# Side-chain replacements in a minibinder designed against a bacterial beta-hydroxyacyl-ACP dehydratase

Target sequence: MRWFLIDKFIEIQKGKYAKAIRNITLGEDHLHDHFPTFPVMPNSLIIESLAQTAGILAGYSEDFEQNVILSKITKAVFHRMARPGDQLLLEARIVDLRDEGAWLDASATVDGEMLAEASLMFVHWRGELPSGRPLSNFVFNEEFVSFFWANLAPPSIKEKKNSPSAR

Starting binder sequence: GEPVVIEFDMDIDIEQDPDTGEPRLVIKIKSKAKKLDPETVEEFIQLARVAVSRNNLDVPDADININGKKYFLDLAKPR

Predicted starting complex, target first:
Amino acid sequence: MRWFLIDKFIEIQKGKYAKAIRNITLGEDHLHDHFPTFPVMPNSLIIESLAQTAGILAGYSEDFEQNVILSKITKAVFHRMARPGDQLLLEARIVDLRDEGAWLDASATVDGEMLAEASLMFVHWRGELPSGRPLSNFVFNEEFVSFFWANLAPPSIKEKKNSPSAR
Amino acid sequence: GEPVVIEFDMDIDIEQDPDTGEPRLVIKIKSKAKKLDPETVEEFIQLARVAVSRNNLDVPDADININGKKYFLDLAKPR
């Protein structure tokens, strides 16, 4: 995953709920001079922030052993625009988690006011890409999982990972 | 101004081209807006591009249907 639109998780509970933050800055554009198609926080990037929050919750709820593929967005509503200087509070809740996939509700708020909300459906992907090629950039590969534990995971679950079976 | 509320549903499916057998994405977007001005259409196309890129399915292109009107997205080239 090359485009993270989540700065960190504040909370993530398997099978239940996640809360994450995303800070919007002009410096992002400055640091990534190669983004001519990404003006200041379009609705598409807000929905991607929600999809990443929800998808990682769904993936973490299965110990990242199931790849989740975004297959449906329903009831997506954008109430206002996000601007440089805003901090998005991103929340996702598992509505239904099954062997074949997951349904989640997600929302973004800024200063306690609703900015966006959507219901998201992910399907669990097993096997090869539709082209017949092996999966080369799968959602939860070893690189992603290492990055998640190092950078995105809240302290509360880092302690649990390090506890009782290993030192 | 007045707040802008944008509402939509999106479905992302994979189909096989009936002539070539190659996989491609079919994206259906439904919005309550009766008329879609060019800026709103571009926003929906960008929403589709980002959602597809997120899935990283290694598919070369996508058909996009927005309120029944067809558009084409070449995923092999940046916008």
């Amino acid at each position: 995953m090359r485009w993270f639109l989540i700065d960190k998780f504040i909370e993530i509970q398997k099978g239940k709920y996640a809360k994450a933050i995303r800070n919007i800055t002009l410096g992002e554009d400055h640091l990534h001079d190669h983004f001519p198609t990404f003006p200041v926080m379009p609705n598409s990037l807000i929905i991607e922030s929600l999809a990443q929050t929800a998808g990682i919750l769904a993936g973490y709820s299965e110990d990242f052993e199931q790849n989740v593929i975004l297959s449906k967005i329903t009831k997506a509503v954008f109430h206002r625009m996000a601007r440089p200087g805003d901090q998005l509070l991103l929340e996702a809740r598992i509505v239904d988690l099954r062997d074949e996939g997951a349904w989640l509700d997600a929302s973004a708020t800024v200063d306690g006011e609703m900015l966006a909300e959507a219901s998201l459906m992910f399907v669990h992907w097993r096997g090869e890409l539709p082209s017949g090629r092996p999966l080369s950039n799968f959602v939860f590969n070893e690189e992603f999982v290492s990055f998640f534990w190092a950078n995105l995971a809240p302290p509360s679950i880092k302690e649990k990972k390090n506890s009782p079976s290993a030192r | 101004g007045e707040p802008v509320v944008i509402e939509f549903d999106m479905d992302i499916d994979i189909e096989q081209d009936p002539d070539t057998g190659e996989p491609r994405l079919v994206i259906k977007i439904k919005s309550k807006a009766k008329k879609l001005d060019p800026e709103t259409v571009e926003e929906f196309i960008q929403l589709a591009r980002v959602a597809v890129s997120r899935n990283n399915l290694d598919v070369p292109d996508a058909d996009i249907n927005i309120n029944g009107k067809k558009y084409f997205l070449d995923l092999a080239k940046p916008r």

In the starting model, the binder's first strand paired with the target strand running from Ser71 to Phe78. Its first helix lay against target residues Asn43 to Glu48, and peripheral contacts reached the target loop around Pro130.

All structures were computed, and every verdict on binding reflects a prediction, not a measurement. Each trial modified the template, meaning the best design up to that point. Replaced residues belong to the binder, and their contact partners to the target.

## Trial 1: E7W and Q46R

Glu7, in the first strand, rested against Val77, while helical Gln46 grazed Ser44. The calculation disfavored the pair. Trp7 lay on Lys75 instead, and Arg46 made only marginal contact. Binder Glu43 lost its hydrogen bond to Asn43 and binder Asp58 its salt bridge to Arg133, losses the larger side chains apparently did not offset.

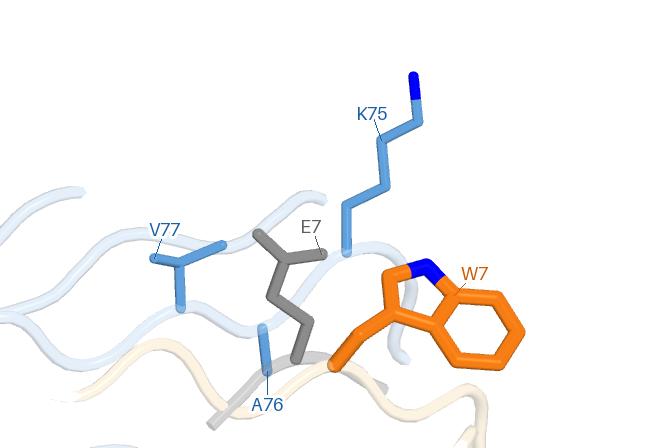
E7W near target Lys75, Ala76 and Val77, with the old side chain gray, the new one orange and target residues blue. These views use one predicted model apiece and draw its polar contacts as dashes; the text goes by what most predictions agree on, which may be fewer bonds.

## Trial 2: I6K and F8H

Ile6 and Phe8 formed backbone hydrogen bonds with Phe78 and Ala76, respectively, and the Phe8 ring packed against Ile73, Ala76 and Phe78. This variant was strongly disfavored, and no reliable bound arrangement emerged. Charged or polar side chains probably suited this hydrophobic patch poorly.

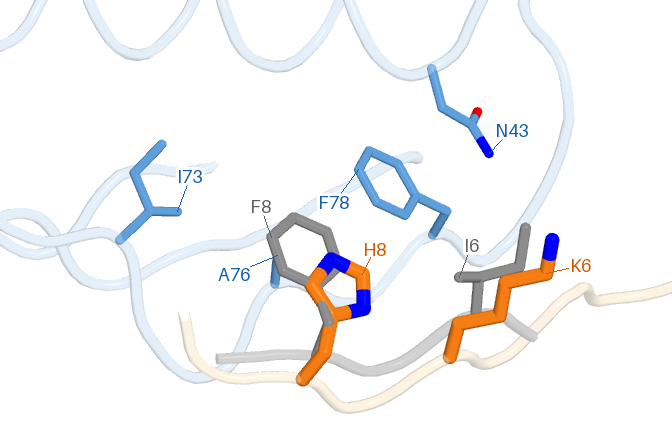
F8H and I6K near target Asn43, Ile73, Ala76 and Phe78.

## Trial 3: I6L, Q16E and S53R

Ile6 met Phe78 through its backbone; Gln16, at the strand's far end, and helical Ser53 had no persistent partners. The calculation favored these replacements, and the variant became the template. Leu6 added side-chain packing on Phe78, Glu16 lay along Leu129 and Pro130 and hydrogen-bonded to Ser131, and Arg53 reached Trp3 and formed a salt bridge with Glu48. Any of these could have contributed.

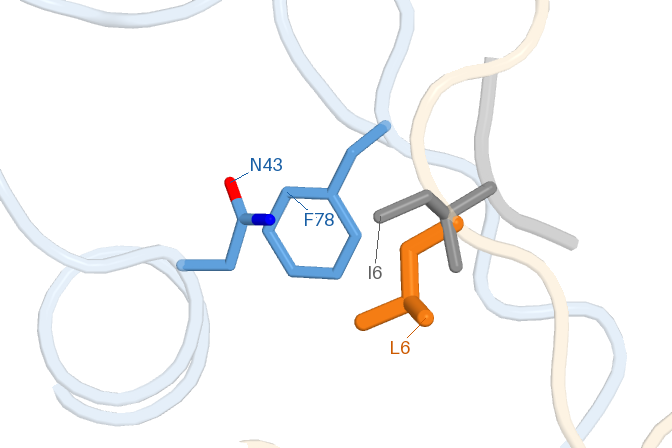
I6L near target Asn43 and Phe78.

## Trial 4: E7N, F8L and E22F

Glu7 brushed Ala76 and Val77, Phe8 covered Ile73 and Ala76, and Glu22, in the second strand, paired with Arg133. The combination was heavily disfavored. Asn7 remained marginal, Leu8 lost Ile73 and the backbone bond to Ala76, and Phe22 touched Arg133 without complementing its charge. Hydrophobicity alone may have been insufficient at position 8.

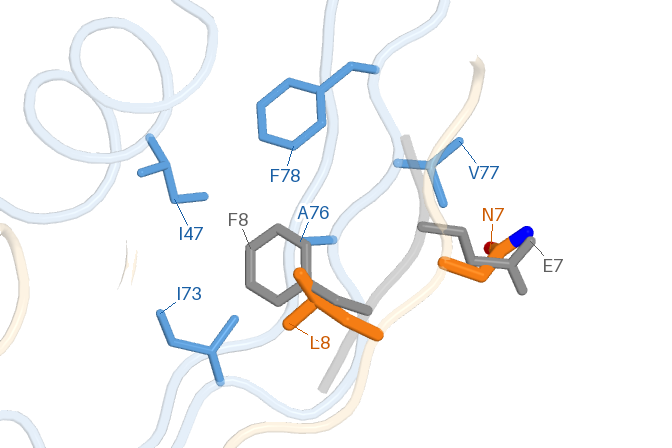
F8L and E7N near target Ile47, Ile73, Ala76, Val77 and Phe78.

## Trial 5: P3Y and L47I

Pro3, in the N-terminal loop, skimmed His79, and helical Leu47 packed against Ser44 and target Ile47. Favored by the calculation, both replacements entered the template. Tyr3 made a backbone hydrogen bond to His79, perhaps helped by the removal of proline's constraint. Binder Ile47 retained only Ser44, and Arg53 lost its salt bridge, but binder Val50 and Leu57 gained packing on Leu45 and Trp125, respectively.

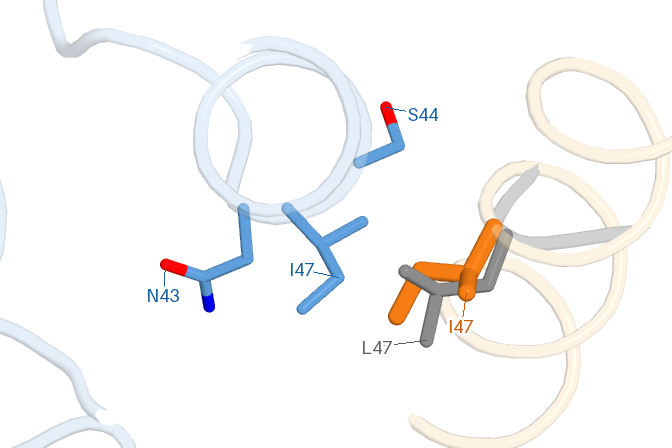
L47I near target Asn43, Ser44 and Ile47.

## Trial 6: L6P, F8V and I47V

Leu6 contacted Asn43 and Phe78, Phe8 spanned target Ile47, Ile73, Ala76 and Phe78, and binder Ile47 touched Ser44. The calculation strongly disfavored this set. Pro6, which lacks an amide hydrogen, lost the backbone bond to Phe78. Val8 kept backbone pairing but packed only on Ala76, while Val47 reached Ser44 and target Ile47. The depleted strand contacts were the likelier cause.

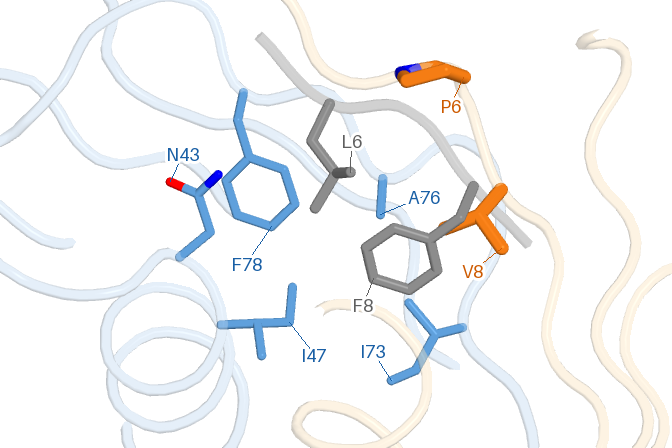
F8V and L6P near target Asn43, Ile47, Ile73, Ala76 and Phe78.

## Trial 7: Y3F, E43D and D58N

Tyr3 was hydrogen-bonded to His79 and Glu43 to Asn43, while loop residue Asp58 lay loosely beside Leu135 and Ser136. The calculation showed no clear preference, so the template stayed. Phe3 and the shorter Asp43 lost those bonds, and Asn58 remained peripheral. Neither bond appeared essential.

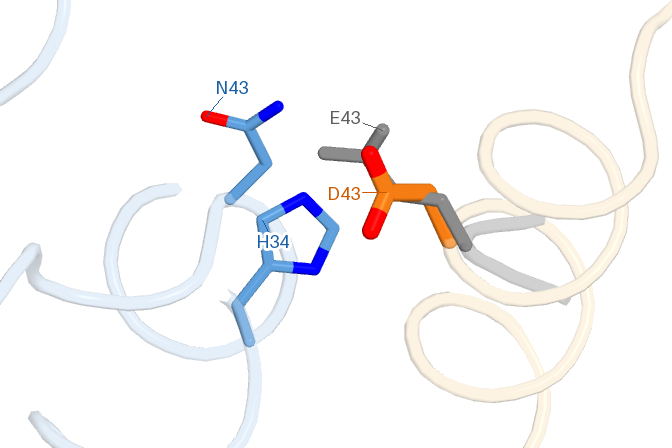
E43D near target His34 and Asn43.

## Trial 8: Y3N, E7F and M10D

Tyr3 bonded to His79, Glu7 grazed Ala76 and Val77, and Met10 engaged Ile73 through both backbone and side chain. The result was sharply disfavored, with no dependable docking geometry. A carboxylate against hydrophobic Ile73 offered a plausible explanation, although M10D was not tested alone.

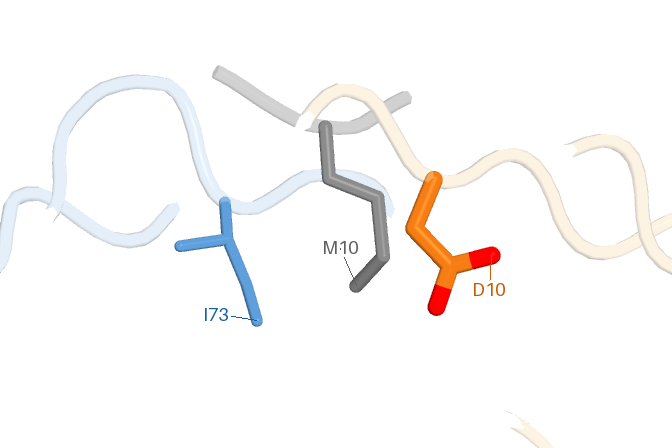
M10D near target Ile73.

## Trial 9: E2S and E16K

N-terminal Glu2 rested on His79, and Glu16 touched Leu129 and hydrogen-bonded to Ser131. The calculation was essentially indifferent, and the template was retained. Neither Ser2 nor Lys16 found a lasting partner, but binder Asp58 picked up Ser131 and Arg133. This target loop seemed to accept alternative contacts.

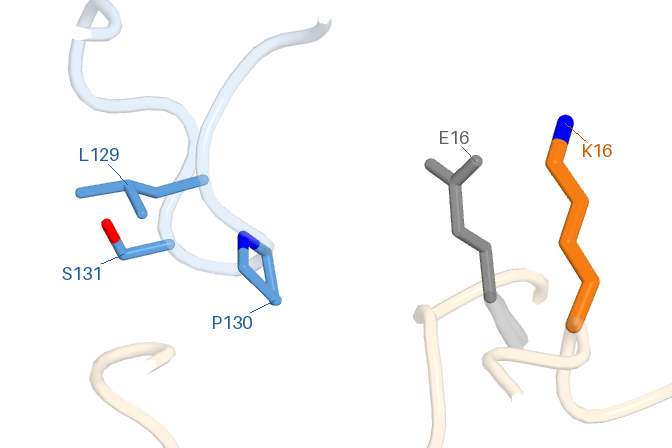
E16K near target Leu129, Pro130 and Ser131.

## Trial 10: F8V, I14Y and V50A

Phe8 occupied its hydrophobic patch, Ile14, further along the strand, lay on Trp125, and helical Val50 contacted Ser44, Leu45 and Glu48. These replacements were markedly disfavored. Val8 made only a backbone bond to Lys75, and Ala50 lost Leu45, whereas Tyr14 added Leu135. That peripheral gain presumably could not repay the lost central packing.

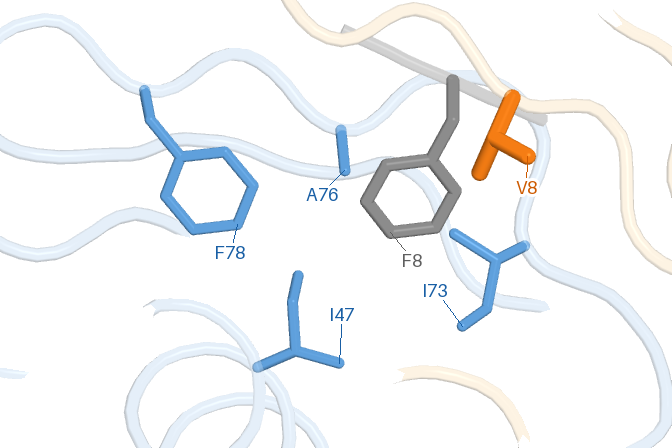
F8V near target Ile47, Ile73, Ala76 and Phe78.

## Trial 11: D11T, I47L and A51L

Strand residue Asp11 formed a salt bridge with Lys72; in the helix, Ile47 touched Ser44 and Ala51 just reached Leu70. The calculation disfavored the variant by a wide margin. Thr11 kept contact with Lys72 but lost the charge pairing, and both leucines pressed on target Ile47. Leu47 had been tolerated earlier, which pointed toward the missing salt bridge or crowding by Leu51.

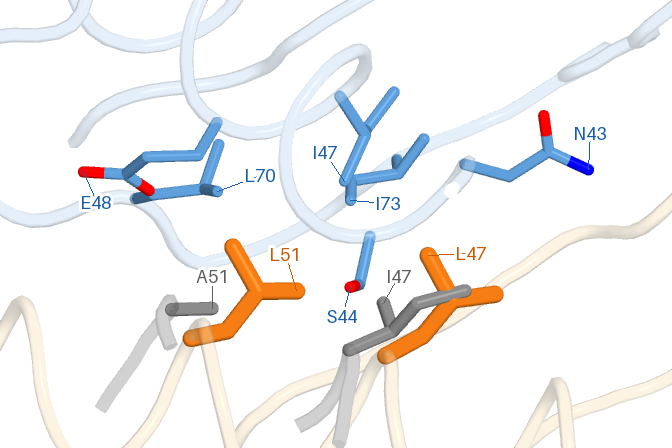
I47L and A51L near target Asn43, Ser44, Ile47, Glu48, Leu70 and Ile73.

## Trial 12: L6I and Q46R

Leu6 packed against Asn43 and Phe78, and Gln46 sat lightly beside Ser44. The pair was disfavored. Ile6 preserved the backbone bond but lost the side-chain packing, suggesting that its branching near the backbone fitted less well. Arg46 again made little contact; since it also appeared in disfavored trial 1, it may have shared responsibility.

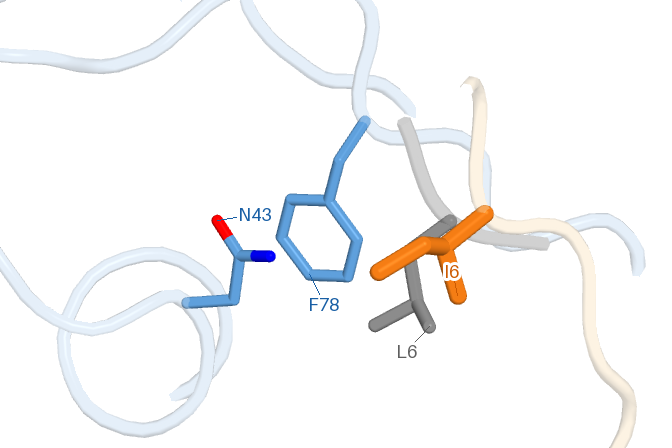
L6I near target Asn43 and Phe78.

## Trial 13: R24Y, A33E and R54V

Arg24, in the second strand, and Ala33, in a loop, had no regular target partners; helical Arg54 formed a salt bridge with Glu48. This set was favored by the calculation and carried forward. Tyr24 and Glu33 stayed off the interface, Val54 packed on Leu70, and binder Arg53 took over Glu48. Binder Ile12 also regained Leu70. Adding hydrophobic contact while preserving the charge pair may have helped, though indirect effects of the other replacements could not be excluded.

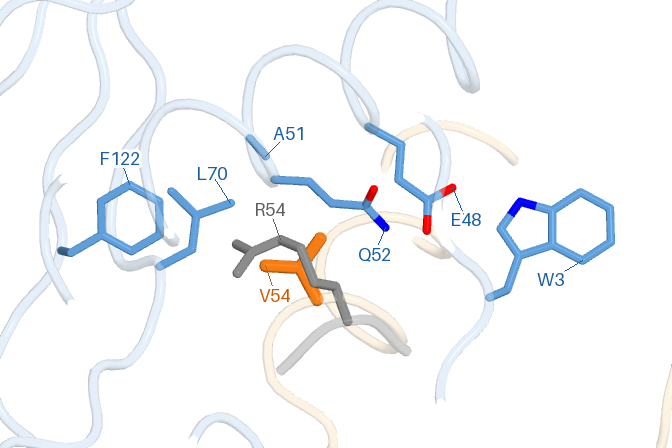
R54V near target Trp3, Glu48, Ala51, Gln52, Leu70 and Phe122.

## Trial 14: D19K and Y71F

Neither loop residue Asp19 nor Tyr71, in the fourth strand, engaged the target consistently. The variant was neither favored nor disfavored, leaving the template in place. Lys19 and Phe71 likewise made no stable contact, which probably explained the tolerance.

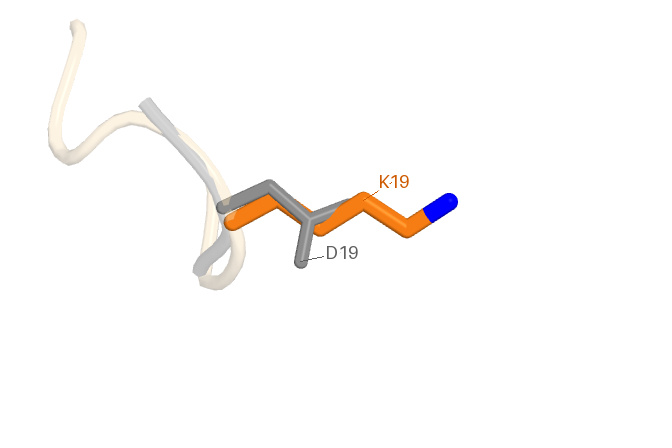
D19K, with no target residue near enough to be drawn.

## Trial 15: L6M and T40E

Leu6 lay against Asn43 and Phe78, while helical Thr40 had no sustained partner. The calculation rated the variant about level with the template, which was kept. Met6 preserved both packing and backbone bonding with Phe78, and Glu40 remained unengaged. A flexible hydrophobic side chain appeared to serve as well as leucine.

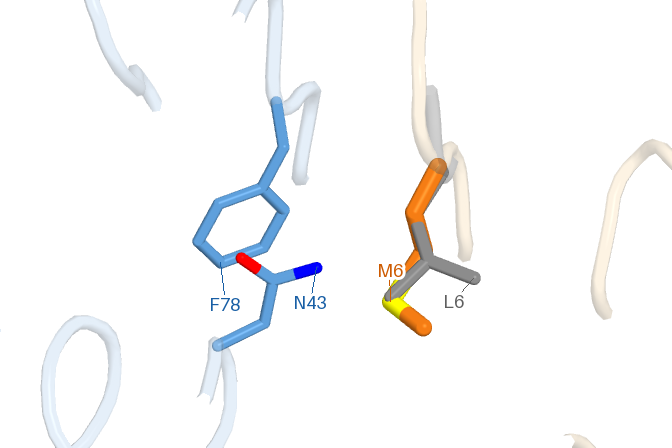
L6M near target Asn43 and Phe78.

## Final design and target preferences

The best design came from trial 13 and carried P3Y, I6L, Q16E, R24Y, A33E, L47I, S53R and R54V. Its interface was confidently modelled, and the calculation strongly favored it over the starting binder.

Final binder sequence: GEYVVLEFDMDIDIEEDPDTGEPYLVIKIKSKEKKLDPETVEEFIQIARVAVRVNNLDVPDADININGKKYFLDLAKPR

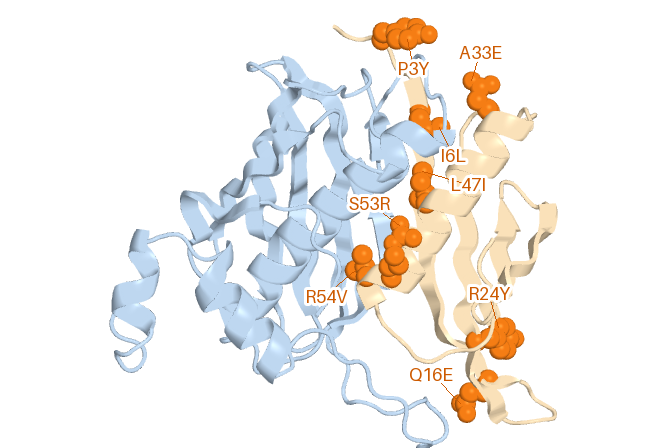
The final complex, with the target pale blue, the binder pale orange and side chains differing from the start as orange spheres.

The predictions favored a binder strand paired with target Ser71 to Phe78 and supported by hydrophobic side chains: leucine or methionine at position 6 against Phe78, phenylalanine at 8 against target Ile47, Ile73 and Ala76, and methionine at 10 against Ile73. They also favored an acidic residue at 11 opposite Lys72 and, in the helix, aliphatic residues at 47 and 50, alanine at 51, arginine at 53 opposite Glu48 and valine at 54 against Leu70. Positions 2, 16, 19, 40, 43, 58 and 71 tolerated the changes tried.

Because replacements were always combined, these individual preferences remained inferences. The predictions argued against lysine or proline at 6, smaller or polar residues at 8, aspartate at 10, loss of the charge at 11, added bulk at 51 and, less strongly, arginine at 46.